# Antibody Fv variants against a Rhodospirillales anti-anti-sigma regulatory factor

An arginine stands out among the leucines, small polar residues and acidic side chains of a mostly helical site on the target, an anti-anti-sigma regulatory factor from Rhodospirillales. All structures and binding changes described here were computed, not measured.

Target sequence: MKALLSHAESVLTVSLDGCLDHTAGSSCQQLIDEIAPIRVSRVVLDLSRVPRIDSVGLGMLHLVRDTVTGIGARMTLRGAPPTVLRLLELTGSDQVFDLE

Starting Fv: VH: QVQLVQSGAEVKKPGASVKVSCKAFGYTNLFYQIHWVRQAPGQGLEWVGWINFFFGITRYAQKFQGRVTMTRDTSISTAYMELSRLRSDDTAVYYCARMDLRGDYYLDSWGQGTMVTVSS VL: DIQMTQSPSSVSASVGDRVTIACQASQYNGDPVNWYQQRPGKAPQLLIYKTSSLASGVPSRFSGSGSGTDFTLTINSLQPEDFATYYCQQLDKNSMTFGGGTKLEIK

Backbone model:
Amino acid sequence: MKALLSHAESVLTVSLDGCLDHTAGSSCQQLIDEIAPIRVSRVVLDLSRVPRIDSVGLGMLHLVRDTVTGIGARMTLRGAPPTVLRLLELTGSDQVFDLE
Amino acid sequence: QVQLVQSGAEVKKPGASVKVSCKAFGYTNLFYQIHWVRQAPGQGLEWVGWINFFFGITRYAQKFQGRVTMTRDTSISTAYMELSRLRSDDTAVYYCARMDLRGDYYLDSWGQGTMVTVSS
Amino acid sequence: DIQMTQSPSSVSASVGDRVTIACQASQYNGDPVNWYQQRPGKAPQLLIYKTSSLASGVPSRFSGSGSGTDFTLTINSLQPEDFATYYCQQLDKNSMTFGGGTKLEIK
Repeated sequence: MKALLSHAESVLTVSLDGCLDHTAGSSCQQLIDEIAPIRVSRVVLDLSRVPRIDSVGLGMLHLVRDTVTGIGARMTLRGAPPTVLRLLELTGSDQVFDLE
Repeated sequence: QVQLVQSGAEVKKPGASVKVSCKAFGYTNLFYQIHWVRQAPGQGLEWVGWINFFFGITRYAQKFQGRVTMTRDTSISTAYMELSRLRSDDTAVYYCARMDLRGDYYLDSWGQGTMVTVSS
Repeated sequence: DIQMTQSPSSVSASVGDRVTIACQASQYNGDPVNWYQQRPGKAPQLLIYKTSSLASGVPSRFSGSGSGTDFTLTINSLQPEDFATYYCQQLDKNSMTFGGGTKLEIK
């Protein structure tokens, strides 16, 4: 899993590319470390290039959200593919995360 | 290989609470939901709610909001359903069933059922 | 808010007969229908998933079909072990709805 950060005004956009599963741990930690010093009001995680997510990947999304909350920002998930979006709905994660 | 084993039958008075357990055997992952489904004598199946076993997130049918609580203990692979303020029309067999989240979405394993009788 | 209407509520048939059970959703939601078999005194068991796929170990005399809001379960050449109650089921967003059941009895 790779992450590309783009900062404009008070919004940080994080574009994820690849599966969000147990193999993404080091990439997730790197992302958390990159977000922590940034001053924004909103962080957008773009999931359009994330074809699959498992239970470990869902856990990573919670960790990223905790980091975003810790810097005083709101997190939004954007563009989840249909299979990922359905999983987020089925798990009740749509009540935990803001989706667009 | 996959088994769900439920706690034994319960007899309760109106106004009491009941807590039914559902222990999972033979599962190699935690990415599933435990659904609770009840069946009153001579009646059909009625969905009560689910708990996501890994995260502990719950969803309850509207009819049971405020009376049902679902919990789990991942260390012993056990889910629980507690129903409070029991009344006679809560008399039913309560089943737990698994929905694996890694594939197509259906209830692939069912517990043996727990009879809960509410009588004065 | 989806209600599943299952018909008939009971049917009496003989070994060797062909039986068709209908299940109608109150509105379209795009999700497939699953079917469960419940033998007397037993927990339900998965029979058909994704509208038409047989669960592991289910004989080929069972078939499912349908689309939109109209779904059917067909049993060709009934066997003694097929006398049971059958339920259709559909997801409604992240909740679940069952049909009222069809009791299949020996004639």

Numbering runs sequentially along each chain and follows no antibody scheme. Binder residues are marked VH or VL; all others belong to the target. The starting Fv, which served as the first running best, could not be placed reliably on the target.

## Trial 1: VH Asn50, Lys57 and Val101, with VL Phe94

Asparagine in place of VH Trp50, lysine in place of VH Ile57, valine in place of VH Leu101 and phenylalanine in place of VL Asn94 were together predicted to be harmful. Neither design had a trustworthy pose, so contacts could not explain the result, and the edits were dropped.

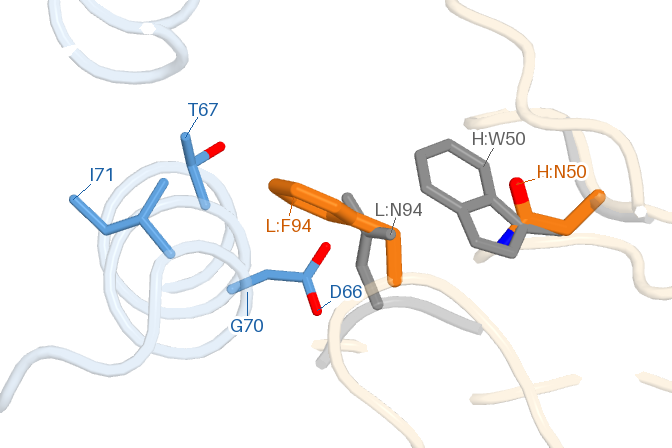
VL Phe94 and VH Asn50 are shown with target Asp66, Thr67 and Ile71, the old binder laid onto the new pose, with old side chains gray, new ones orange and target residues blue. In every panel, a dashed line is a polar contact in that particular model; the discussion ignores those that don't recur across predictions.

## Trial 2: VH Phe105

With phenylalanine in place of VH Tyr105, predicted binding was reduced. The edit removed a hydroxyl from CDR-H3, but the complex remained too uncertain to show why that mattered. Tyrosine stayed.

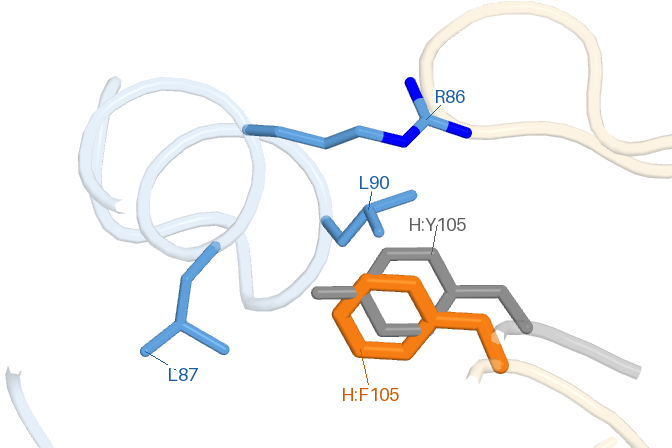
Phenylalanine in place of VH Tyr105, with target Arg86, Leu87 and Leu90.

## Trial 3: VH Tyr33

Tyrosine in place of VH Gln33 weakened the modelled interaction. A flexible amide in CDR-H1 became a bulky ring, with no dependable contacts to interpret for either. The starting Fv remained the running best.

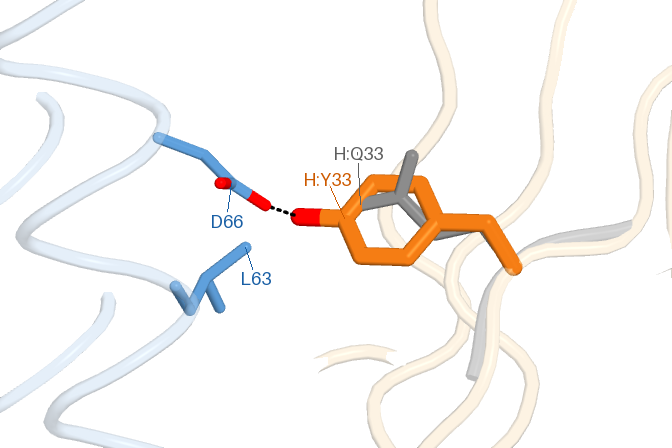
Tyrosine in place of VH Gln33, with target Leu63 and Asp66 and the old binder laid onto the new pose.

## Trial 4: VH Phe57

Phenylalanine in place of VH Ile57 was predicted to be helpful. The Fv now took a well-defined position, with the new CDR-H2 ring against target Val96. The larger hydrophobic surface may have given the loop a foothold, and this variant became the running best.

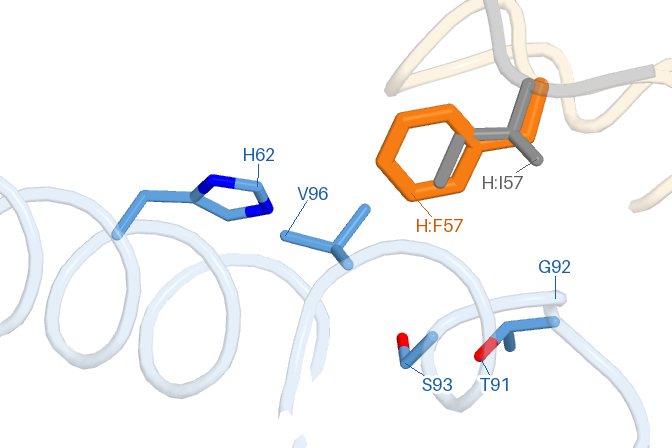
Phenylalanine in place of VH Ile57, with target His62, Thr91, Gly92, Ser93 and Val96.

## Trial 5: VH Met54, with VL Thr92, Arg93 and Lys94

Methionine in place of VH Phe54, threonine in place of VL Asp92, arginine in place of VL Lys93 and lysine in place of VL Asn94 improved predicted binding. All four were carried forward.

In CDR-L3, VL Lys93 had made a backbone hydrogen bond to target Arg86, whereas the arginine lay against Glu89 and formed a salt bridge with it. VL Thr92 grazed Arg86, where the aspartate had lacked a steady partner. VL Lys94 gave up the asparagine's hydrogen bond to the Glu89 backbone and its contact with Leu90. In CDR-H2, methionine touched Ser55 as phenylalanine had.

Elsewhere, VH Phe31 and VH Asn52 reached Thr91, VH Gln33 bonded to the Leu90 backbone, and VH Leu101 left Leu87. The new charge pair plausibly contributed, but no single edit could be credited.

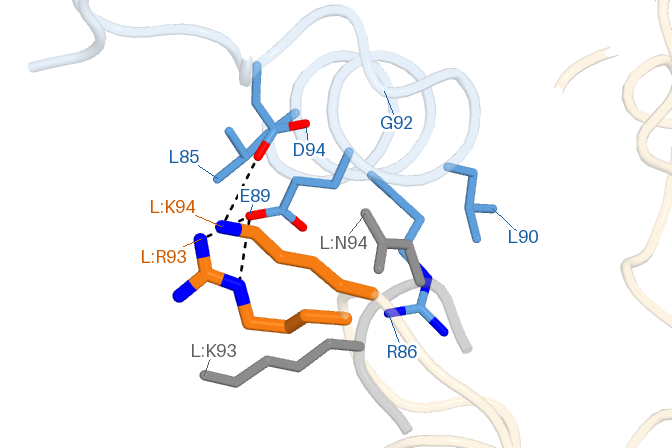
Arginine in place of VL Lys93 and lysine in place of VL Asn94, with target Arg86, Glu89 and Leu90.

## Trial 6: VH Trp31, Asp52 and Phe105, with VL Ser31

The Fv with tryptophan in place of VH Phe31, aspartate in place of VH Asn52, phenylalanine in place of VH Tyr105 and serine in place of VL Asp31 was predicted to bind far more weakly. It had no reliable pose and was set aside.

In the running best, VH Phe31 had covered target Ser55, Leu87 and Thr91, VH Asn52 had touched Thr91, and VH Tyr105 had rested on Leu90. VL Asp31, in CDR-L1, had formed a salt bridge with Arg86 that neutral serine could not make. Any of these disturbances might have contributed.

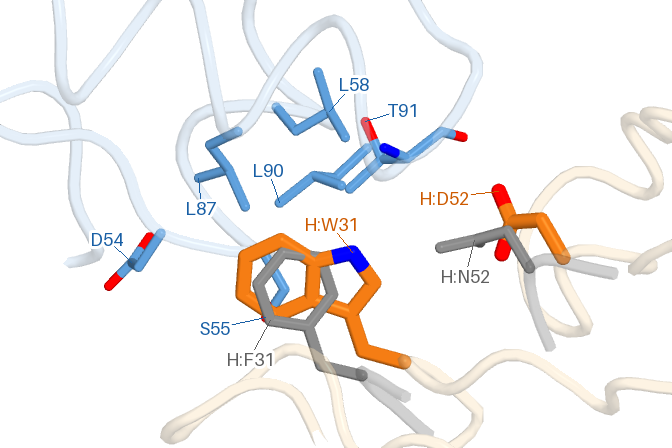
Tryptophan in place of VH Phe31 and aspartate in place of VH Asn52, with target Ser55, Leu87 and Thr91.

## Trial 7: VL Lys93

Lysine in place of VL Arg93 left predicted binding essentially unchanged. It still lay against target Glu89 but made no salt bridge, suggesting that this bridge alone did not account for the gain in trial 5. The running best kept arginine.

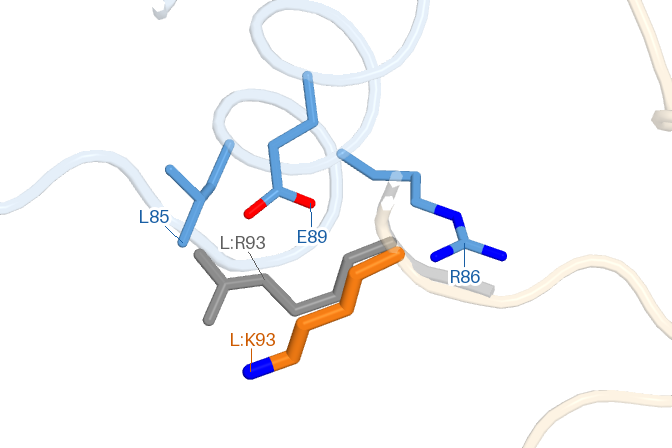
Lysine in place of VL Arg93, with target Leu85, Arg86 and Glu89.

## Trial 8: VH Asn31

Asparagine in place of VH Phe31 was predicted to be very harmful. The ring had spanned target Ser55, Leu87 and Thr91, and without it the pose became uncertain. A small polar amide probably could not replace that broad nonpolar contact, so phenylalanine stayed.

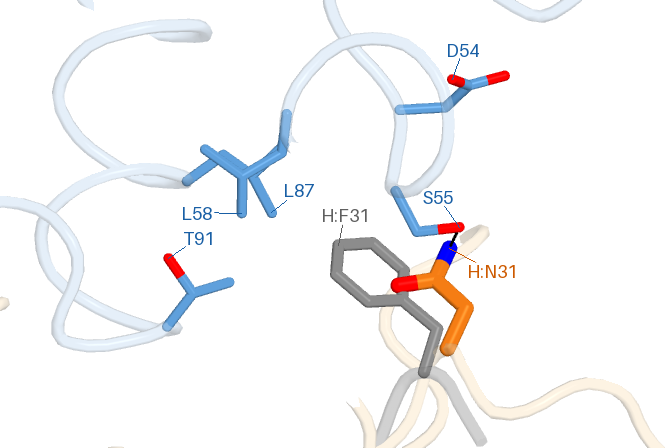
Asparagine in place of VH Phe31, with target Ser55, Leu58, Leu87 and Thr91.

## Trial 9: VH Tyr55 and Phe105

With tyrosine in place of VH Phe55 and phenylalanine in place of VH Tyr105, the modelled interaction got weaker. In CDR-H2, VH Phe55 had touched target Leu58 and His62; tyrosine kept Leu58, exchanged His62 for Thr91 and hydrogen-bonded to the Ser55 backbone. VH Phe105 kept Leu90 and added Arg86, while VH Gln33 gained packing against Leu90 and VH Leu101 against Leu87.

These added contacts did not explain the loss. Phenylalanine at VH 105 had also fared poorly alone, but its share here was unknown. Neither edit was kept.

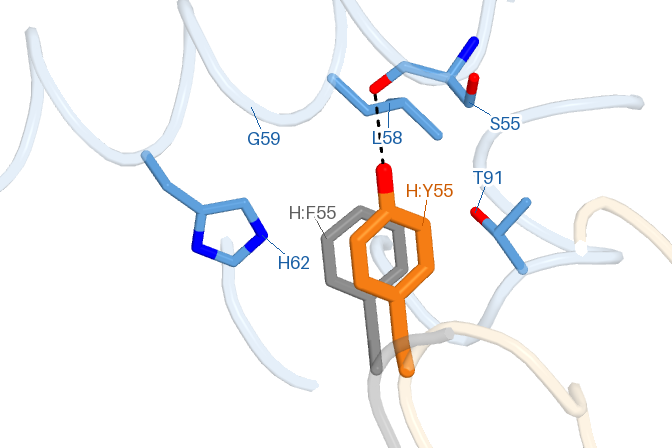
Tyrosine in place of VH Phe55, with target Ser55, Leu58, His62 and Thr91.

## Trial 10: VH His52

Histidine in place of VH Asn52 sharply reduced predicted binding. The asparagine had sat against target Thr91, and the variant could no longer be placed with confidence, perhaps because the ring was too bulky there. Asparagine was retained.

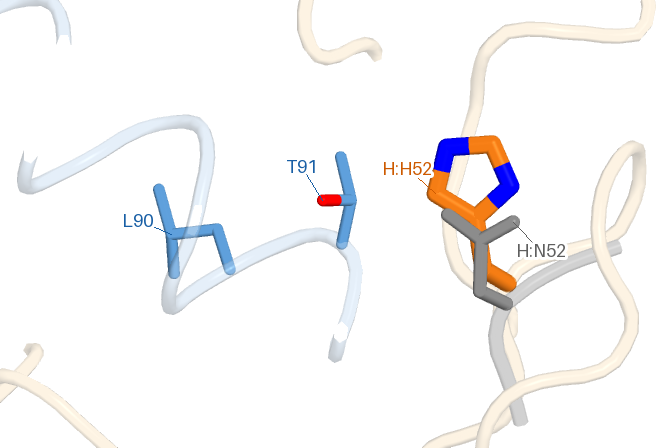
Histidine in place of VH Asn52, with target Leu90 and Thr91.

## Trial 11: VH Thr57, with VL Val94

Threonine in place of VH Phe57 and valine in place of VL Lys94 strengthened the modelled interaction, giving a new running best. The phenylalanine had by then spread across target His62, Thr91, Gly92, Ser93 and Val96. Threonine packed only against Gly92, but hydrogen-bonded to the Thr91 backbone. Valine settled against Glu89 and Leu90, offering a compact nonpolar surface where lysine had found no lasting contact.

VH Asn52 also gained a hydrogen bond to the Leu90 backbone, VH Met99 reached Leu90, and VH Leu101 regained Leu87. Packing was lost between VH Trp50 and Thr91 and between VL Arg93 and Glu89.

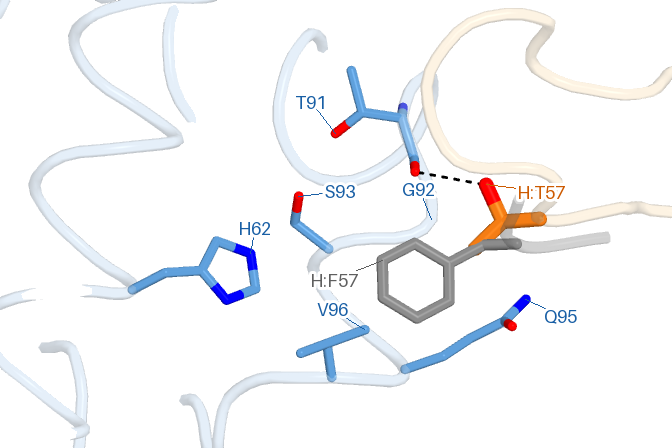
Threonine in place of VH Phe57, with target His62, Thr91, Gly92 and Val96.

## Trial 12: VH Trp31, His50 and Asn58, with VL Tyr94

Tryptophan in place of VH Phe31, histidine in place of VH Trp50, asparagine in place of VH Thr58 and tyrosine in place of VL Val94 were jointly predicted to be very harmful. No credible pose remained, and the set was discarded.

VH Phe31 had contacted target Asp54, Ser55, Leu58, Leu87 and Thr91, and VH Thr58 had made a backbone hydrogen bond to Gln95. VH Trp50 and VL Val94 had both pressed on Leu90. Resizing so many contacting side chains may have spoiled the fit, though none could be singled out.

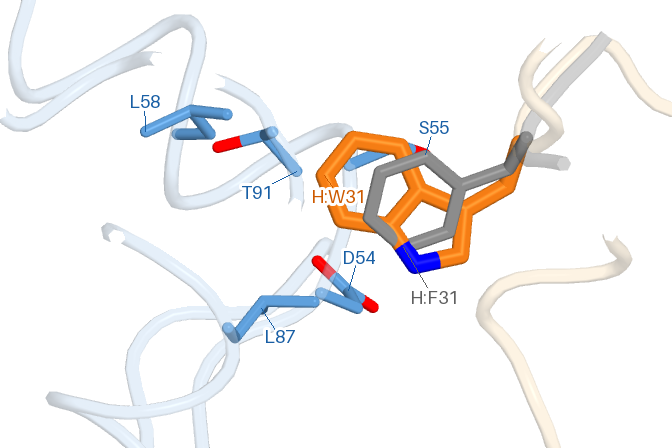
Tryptophan in place of VH Phe31, with target Asp54, Ser55, Leu58, Leu87 and Thr91.

## Trial 13: VH Phe57

With phenylalanine in place of VH Thr57, the Fv was predicted to bind more weakly. The ring touched target Gly92, Gln95 and Val96, but the hydrogen bond to Thr91 disappeared. VH Asn52 lost its bond to Leu90 and VH Met99 its packing there, although VH Trp50 gained Thr91 and VH Phe55 gained His62.

Because VL Val94 stayed, this trial isolated the value of threonine, which was kept. Phenylalanine had outdone isoleucine earlier, so ring packing seemed useful here, but less so than a small side chain able to bond to the backbone.

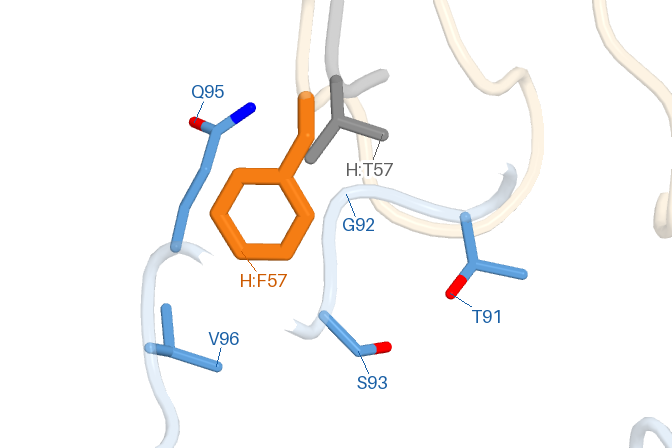
Phenylalanine in place of VH Thr57, with target Thr91, Gly92, Gln95 and Val96.

## Trial 14: VH Leu50

Leucine in place of VH Trp50 made the modelled interaction much weaker. The CDR-H2 indole had lain against target Leu90, and its removal left the pose unresolved. Hydrophobicity alone was apparently insufficient without the broad, flat ring. Tryptophan stayed.

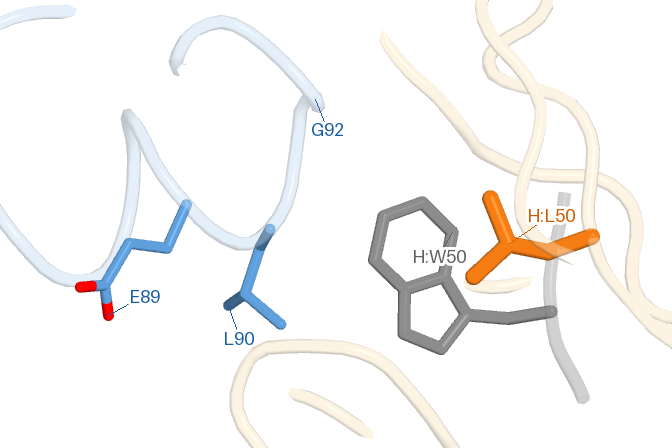
Leucine in place of VH Trp50, with target Glu89, Leu90 and Gly92.

## Trial 15: VH Asn33

The variant with asparagine in place of VH Gln33 was predicted to bind more tightly and was adopted. Both amides hydrogen-bonded to the target Leu90 backbone, and VH Asn52 lost its own bond there, so the contacts did not explain the gain. The shorter side chain may have made the same bond at less cost in flexibility.

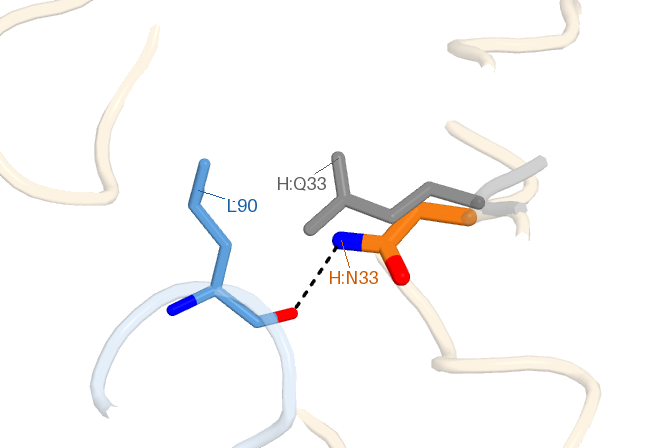
Asparagine in place of VH Gln33, with target Leu90.

## The overall best design

The trial 15 variant was best overall, with a confidently modelled interface and predicted binding far better than at the start. It carried VH Asn33, Met54 and Thr57, and VL Thr92, Arg93 and Val94.

Final Fv: VH: QVQLVQSGAEVKKPGASVKVSCKAFGYTNLFYNIHWVRQAPGQGLEWVGWINFMFGTTRYAQKFQGRVTMTRDTSISTAYMELSRLRSDDTAVYYCARMDLRGDYYLDSWGQGTMVTVSS VL: DIQMTQSPSSVSASVGDRVTIACQASQYNGDPVNWYQQRPGKAPQLLIYKTSSLASGVPSRFSGSGSGTDFTLTINSLQPEDFATYYCQQLTRVSMTFGGGTKLEIK

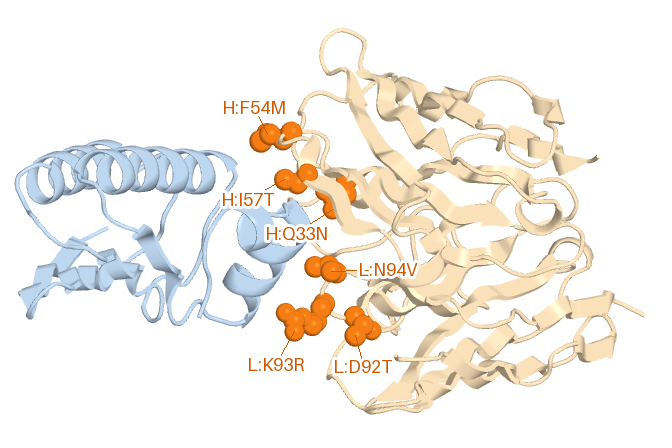
The whole final complex, with the target pale blue, the binder pale orange and side chains that differ from the start as orange spheres.

## What this target wants from a binder

The predictions favored a largely nonpolar enclosure for target Leu90, built from VH Trp50, Met99, Leu101 and Tyr105 and VL Leu91 and Val94. Beside it, VH Phe31 covered Ser55, Leu58, Leu87 and Thr91, and VH Phe55 also met Leu58 and Thr91. Single edits most clearly supported the aromatic rings at VH 31 and 50.

Along the target backbone, the predictions preferred short polar side chains: asparagine at VH 33 bonding to Leu90, and threonine at VH 57 bonding to Thr91. Complementary charges completed the interface, pairing VL Asp31 with Arg86, VL Arg93 with Glu89 and VH Arg59 with Asp94. Only VL 93 among these was tested alone, and lysine served about equally well.

The predictions argued against asparagine at VH 31, leucine at VH 50, histidine at VH 52 and, less firmly, tyrosine at VH 33 or phenylalanine at VH 105. They favored matching each side chain's size and polarity to its position over simply adding contacts.